This site on a bacterial DUF1488 domain-containing protein asks an antibody to cover exposed hydrophobic side chains, spread over helix, strand and loop, while accommodating the acidic residues among them. Nothing here has been measured: the structures and outcomes are all computational predictions.

Target: MDAELSGEFSVCQFFEDGSYEYVRRFVGAEEAVRAARHYTSNVAAKTGIVRRVIIVDGGDFTNFEWRYGQGVTYPVEARGRQ

Starting antibody Fv: VH: QVQLQESGPGLVKPSETLSLTCTVSGFSVSSSIWHWVRQAPGKGLEWLGVIGFFEITAYNTPFTSRLTISVDTSKNQFSLKLSSVTAADTAVYYCARQSNSAFAHWGQGTLVTVSS VL: EIVLTQSPDFQSVTPKEKVTITCRASQSVSKYLHWYQQKPDQSPKLLIKHTSESLSGIPSRFSGSGSGTDFTLTINSLEAEDAATYYCQQAGSPPWTFGQGTKLEIK

Numbering runs sequentially along each chain. Antibody residues are marked heavy-chain or light-chain, and unmarked residues belong to the target. Each round modifies the template, the best design so far.

## Round 1

Heavy-chain R97H replaces an arginine salt-bridged to target Glu8, and light-chain A91L enlarges an alanine resting on Phe61. The pair is predicted to be tolerated, without improvement, and is not kept. The leucine still meets Phe61, and new hydrogen bonds from heavy-chain CDR3 to Asp57 and Gly58 may offset the lost bridge.

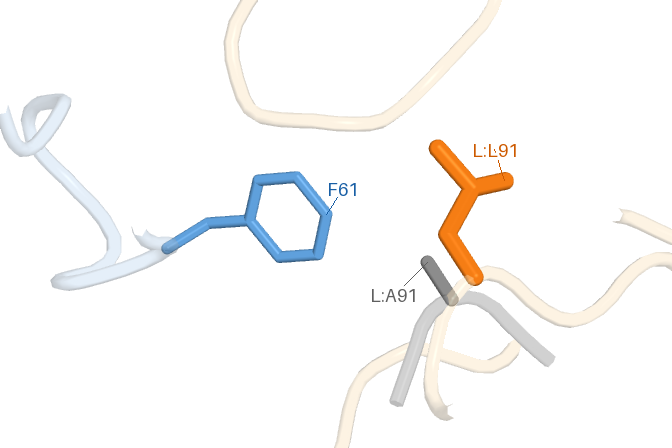
Light-chain A91L beside Phe61, with the old side chain gray, the new one orange and target residues blue. Each close-up shows one of several predicted models, with close polar atoms joined by dashes; some don't hold up in repeat predictions, and the text doesn't count them.

## Round 2

Heavy-chain F54H/Y59F and light-chain W96F alter three aromatics. The first lies against Val33, Ala36, Arg37 and Phe64, the second against Arg79 and the third against Tyr74. The set is predicted to be damaging. No reliable pose emerges, possibly because histidine is too polar for that largely hydrophobic patch.

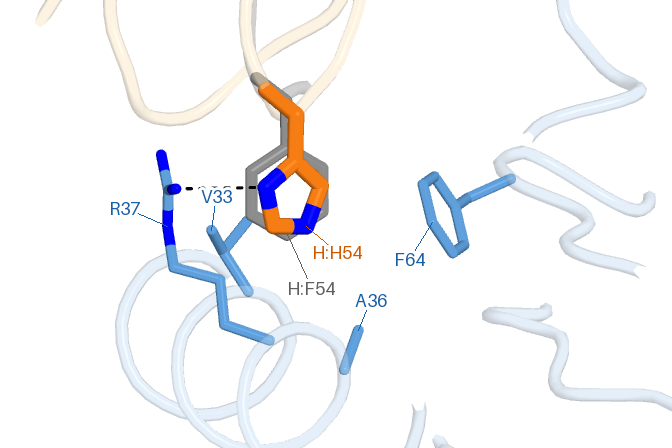
Heavy-chain F54H with target Val33, Ala36, Arg37 and Phe64.

## Round 3

Heavy-chain N100K/S101M and light-chain W96I replace residues touching Asp57, Phe61 and Tyr74, respectively. This combination is predicted to be damaging, and the antibody's placement becomes uncertain. Lysine could complement the acidic loop, but two longer side chains may crowd it.

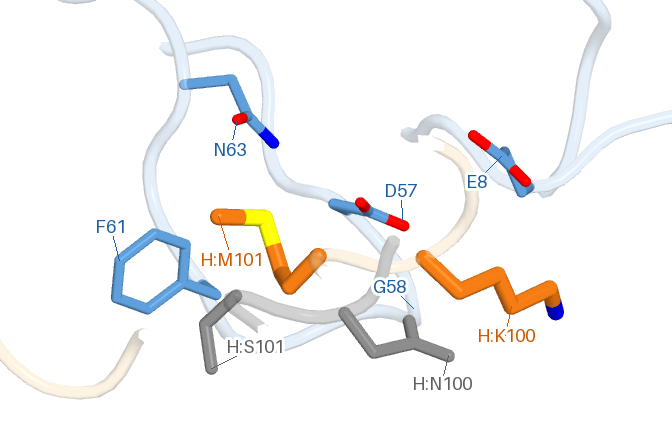
Heavy-chain N100K/S101M near target Glu8, Asp57 and Phe61.

## Round 4

Heavy-chain S32D/R97E/S101Q changes a serine without a steady partner, the arginine paired with Glu8 and the serine against Phe61. The predicted effect is damaging, with no dependable pose. Repulsion from Glu8 or the glutamine's bulk could be responsible.

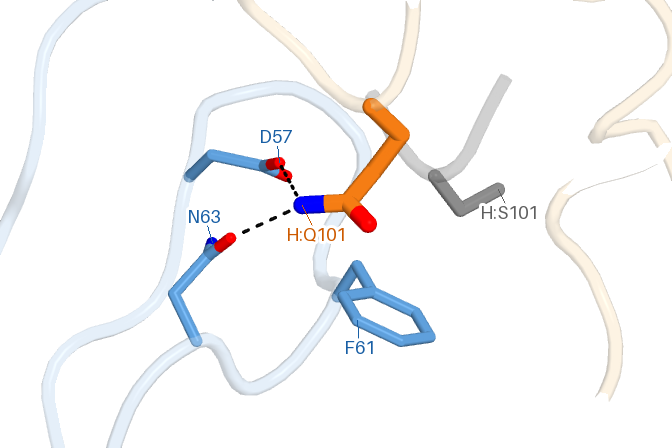
Heavy-chain S101Q with target Asp57, Phe61 and Asn63.

## Round 5

Heavy-chain S31D/S101M replaces one serine grazing Phe9, Ala29 and Glu30 and another against Phe61, while light-chain P95N replaces a proline brushing Glu77. Together they are predicted to be damaging. The complex is poorly defined; aspartate may repel Glu30, and methionine may lack room.

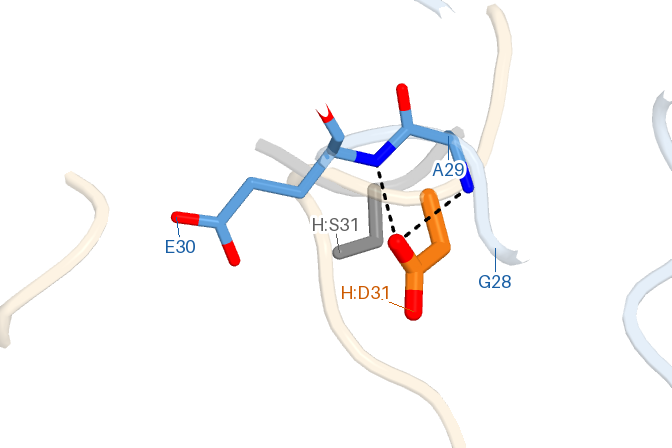
Heavy-chain S31D beside target Gly28, Ala29 and Glu30.

## Round 6

Heavy-chain F54V/S101R shrinks the phenylalanine on the target helix and lengthens the serine on Phe61. The pair is predicted to be damaging. No clear pose results, plausibly because valine covers less of the helix or arginine crowds the loop.

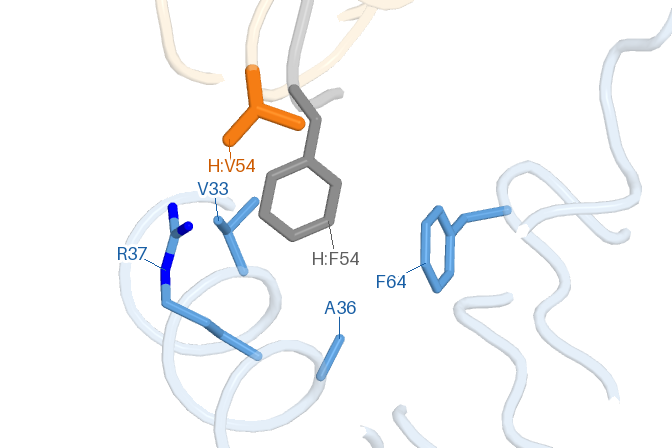
Heavy-chain F54V, overlaid on the template's pose, with target Val33, Ala36, Arg37 and Phe64.

## Round 7

Heavy-chain F27R/I56F/S101R replaces a phenylalanine without lasting target contact, an isoleucine against Val72 and Pro75, and the serine on Phe61. The result is predicted to be damaging. New contacts cannot be trusted, though added bulk at two contact positions is a possible cause.

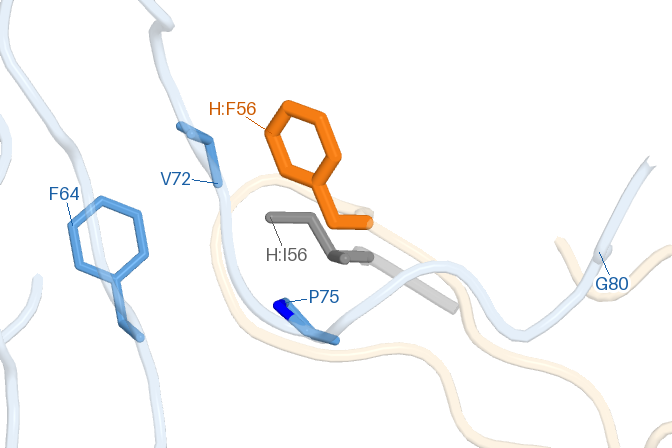
Heavy-chain I56F among target Phe64, Val72, Pro75 and Gly80.

## Round 8

Heavy-chain I33Y/F53R/S101P changes an isoleucine on Asn63, a phenylalanine nestled among Phe9, Ala29, Val33, Ile55 and Asn63, and the serine on Phe61. These substitutions are predicted to be damaging and leave the pose unresolved. Burying a charge is probably costly, and proline may distort CDR3.

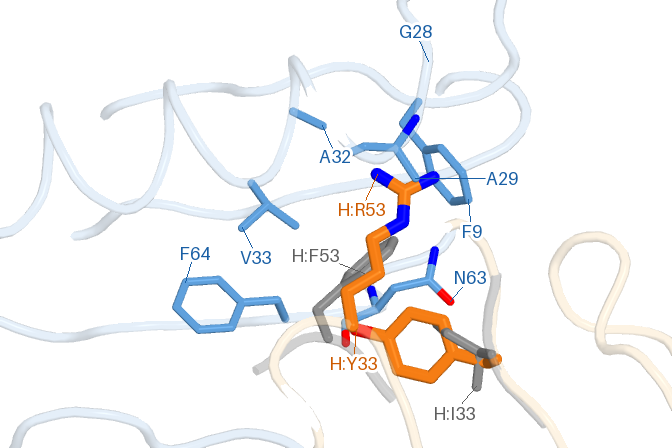
Heavy-chain I33Y/F53R, overlaid on the template's pose, near target Phe9, Val33 and Asn63.

## Round 9

Heavy-chain S101M and light-chain W96M put methionines where serine meets Phe61 and tryptophan meets Tyr74. The change is predicted to be damaging, again without a reliable pose. Rounds 3 through 9 all replace heavy-chain Ser101, suggesting that serine suits a tight space, although none changes it alone.

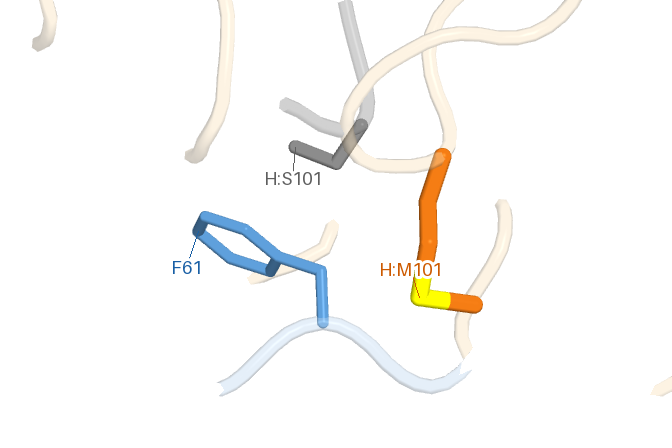
Heavy-chain S101M beside target Phe61.

## Round 10

Heavy-chain S31N/N100D and light-chain L55M are made on the starting design, still the template. The serine grazes Phe9, Ala29 and Glu30, the asparagine's backbone hydrogen-bonds to Asp57, and the leucine has no steady partner. The set is predicted to be strongly advantageous and becomes the template.

The pose shifts. Heavy-chain Asn31 hydrogen-bonds to the Ala29 and Glu30 backbone, heavy-chain Ser30 to Glu30, and heavy-chain Asp100 to Glu8 and the Gly58 backbone. These bonds may outweigh lost packing on Val72 and Tyr74, as well as the aspartate's closeness to the negative charges of Glu8 and Asp57.

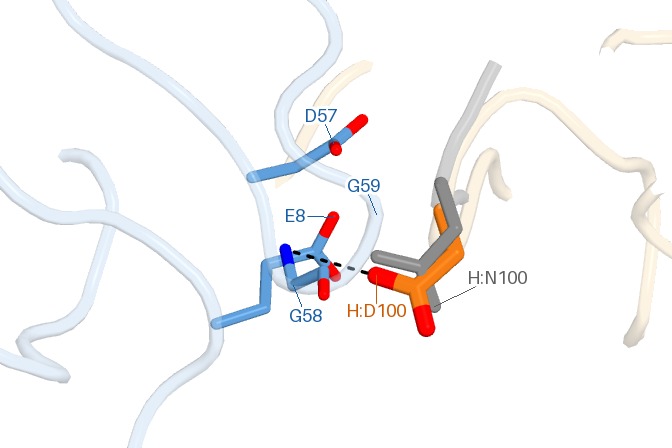
Heavy-chain N100D with target Glu8, Asp57, Gly58 and Gly59.

## Round 11

Heavy-chain N31Y/F53A/Q98H replaces the asparagine bonded to Ala29 and Glu30, the phenylalanine among Phe9, Val33 and Ile55, and a glutamine hydrogen-bonded to Asn63. The predicted effect is severely damaging. No trustworthy pose remains; alanine probably leaves a hydrophobic gap, and the other substitutions may break hydrogen bonds.

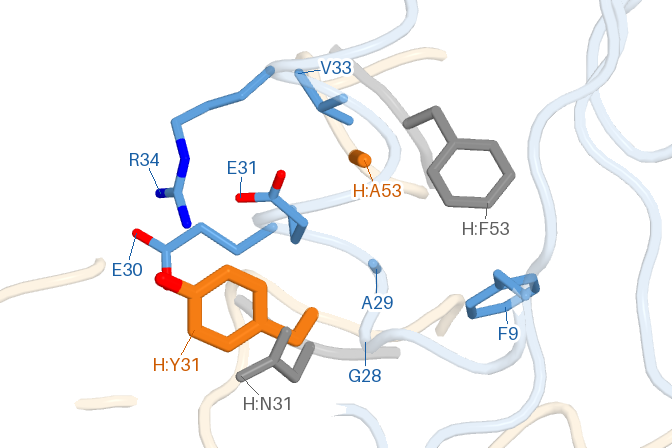
Heavy-chain N31Y/F53A, overlaid on the template's pose, near target Phe9, Ala29, Glu30 and Val33.

## Round 12

Heavy-chain S32T/F54L changes a serine skimming Ala29 and the phenylalanine spanning Val33, Ala36, Arg37 and Phe64. The pair is predicted to be strongly damaging. Leucine keeps only Arg37 and Phe64, the pose moves, and heavy-chain Ser30 loses its bonds to Glu30. Hydrophobicity without the ring's reach seems insufficient, although the threonine may contribute.

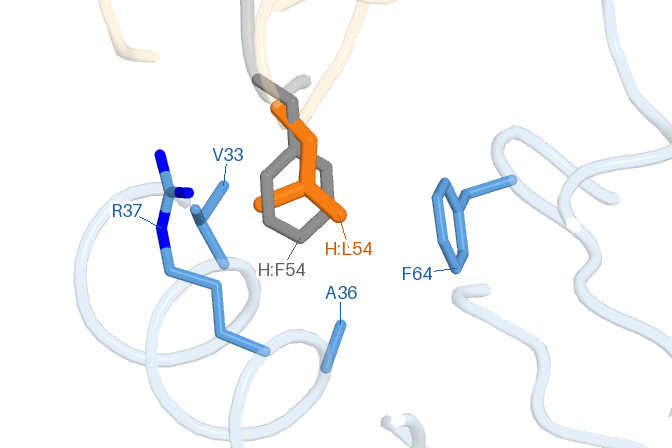
Heavy-chain F54L with target Val33, Ala36, Arg37 and Phe64.

## Round 13

Heavy-chain E55D/S99R replaces a glutamate lacking steady contact and a serine just reaching Glu8. Light-chain Y32W replaces a tyrosine that rests on Phe61 and hydrogen-bonds to the Gly59 backbone. The combination is predicted to be advantageous, and all three enter the template.

The arginine forms a salt bridge with Glu8, and the tryptophan covers Asp60 and Phe61. Light-chain His50 gains packing on Gly59, and light-chain Ala91 on Phe61. Charge pairing and broader coverage of this loop probably both help.

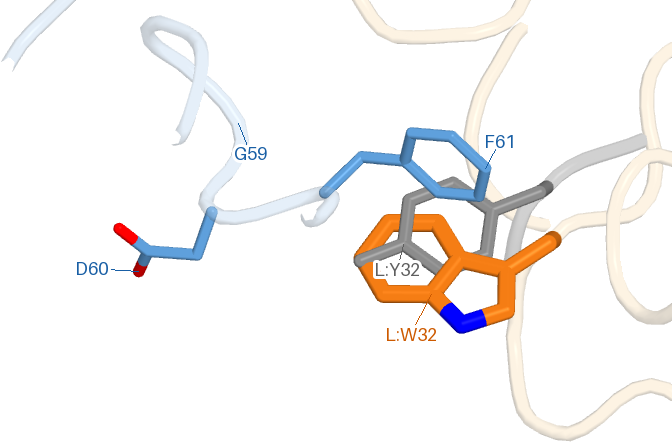
Light-chain Y32W with target Gly59, Asp60 and Phe61.

## Round 14

Heavy-chain A104D changes an alanine with no steady target partner, and light-chain P94L a proline against Tyr74. The pair is predicted to be advantageous and is carried forward. The aspartate makes no lasting contact, but the leucine reaches both Tyr74 and Pro75, and heavy-chain Ile56 regains Val72. This extra hydrophobic packing may outweigh the hydrogen bonds that heavy-chain Asn31 loses.

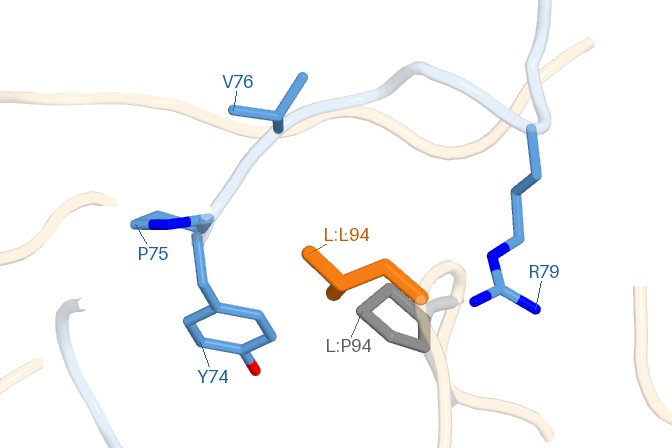
Light-chain P94L near target Tyr74, Pro75, Val76 and Arg79.

## Round 15

Heavy-chain S30D/A58T/R99S replaces the serine hydrogen-bonded to Glu30, an alanine brushing Pro75 and Glu77, and the arginine paired with Glu8. The set is predicted to be damaging and is dropped. Threonine gains packing on Glu77, but aspartate brings negative charge beside Glu30, and the Glu8 salt bridge gives way to a hydrogen bond. Poorer charge matching is the likely cost.

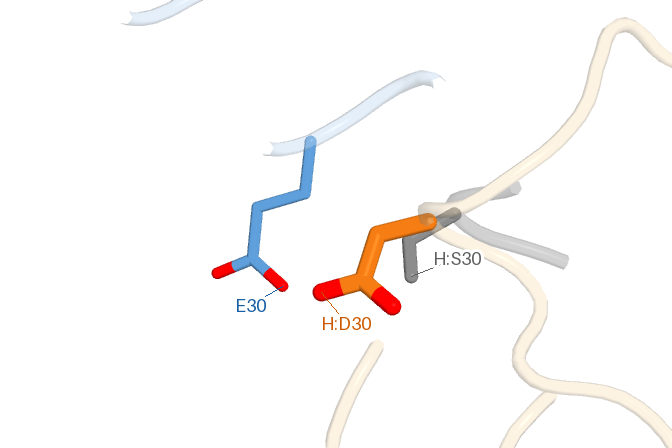
Heavy-chain S30D beside target Glu30.

## Round 16

Heavy-chain S30I/F54I/S101I puts isoleucine in place of the serine bonded to Glu30, the phenylalanine on the helix and the serine on Phe61. The outcome is predicted to be severely damaging, with no settled pose. A lost hydrogen bond, a missing ring and crowding could each contribute.

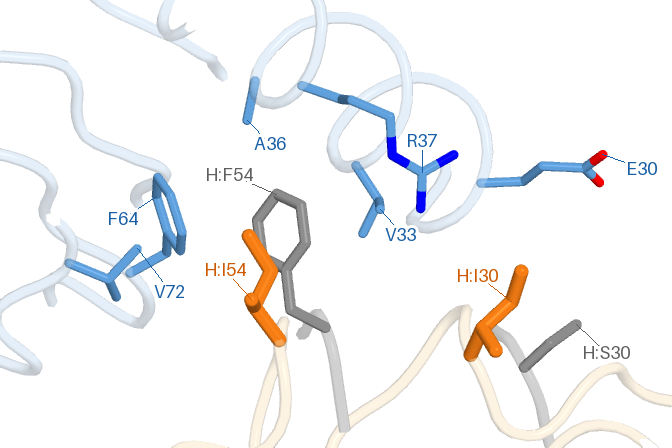
Heavy-chain S30I/F54I near target Glu30, Val33, Arg37 and Phe64.

## What the predictions favor

The best design is the template from round 14, predicted to be far better than the start. It carries heavy-chain S31N/E55D/S99R/N100D/A104D and light-chain Y32W/L55M/P94L.

Final sequence: VH: QVQLQESGPGLVKPSETLSLTCTVSGFSVSNSIWHWVRQAPGKGLEWLGVIGFFDITAYNTPFTSRLTISVDTSKNQFSLKLSSVTAADTAVYYCARQRDSAFDHWGQGTLVTVSS VL: EIVLTQSPDFQSVTPKEKVTITCRASQSVSKWLHWYQQKPDQSPKLLIKHTSESMSGIPSRFSGSGSGTDFTLTINSLEAEDAATYYCQQAGSLPWTFGQGTKLEIK

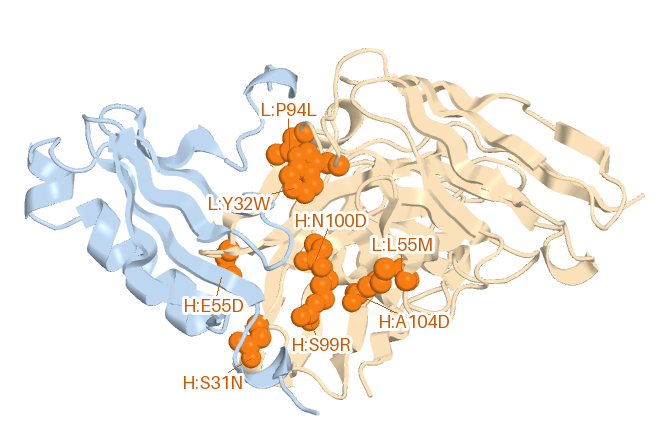
The final complex, with the target pale blue, the antibody pale orange and substituted side chains as orange spheres.

Because substitutions always come in groups, preferences at single positions are inferences. The predictions favor a hydrophobic core, with heavy-chain Phe53 against Phe9, Val33 and Ile55, heavy-chain Phe54 across the helix and Phe64, and heavy-chain Ile56 on Val72 and Pro75. Around Phe61 they favor the small heavy-chain Ser101 and the broad light-chain Trp32, while aliphatic light-chain Leu94 suits Tyr74 and Pro75. Polar partners complete the interface: heavy-chain Arg99 for Glu8, heavy-chain Ser30 for Glu30 and heavy-chain Gln98 for Asn63.

The predictions disfavor smaller or polar replacements for either phenylalanine, bulk at heavy-chain position 101, and acidic side chains facing Glu30. Like charges are not always prohibitive, however: heavy-chain Asp100 remains near Glu8 and Asp57, where its hydrogen bond to the loop backbone may compensate.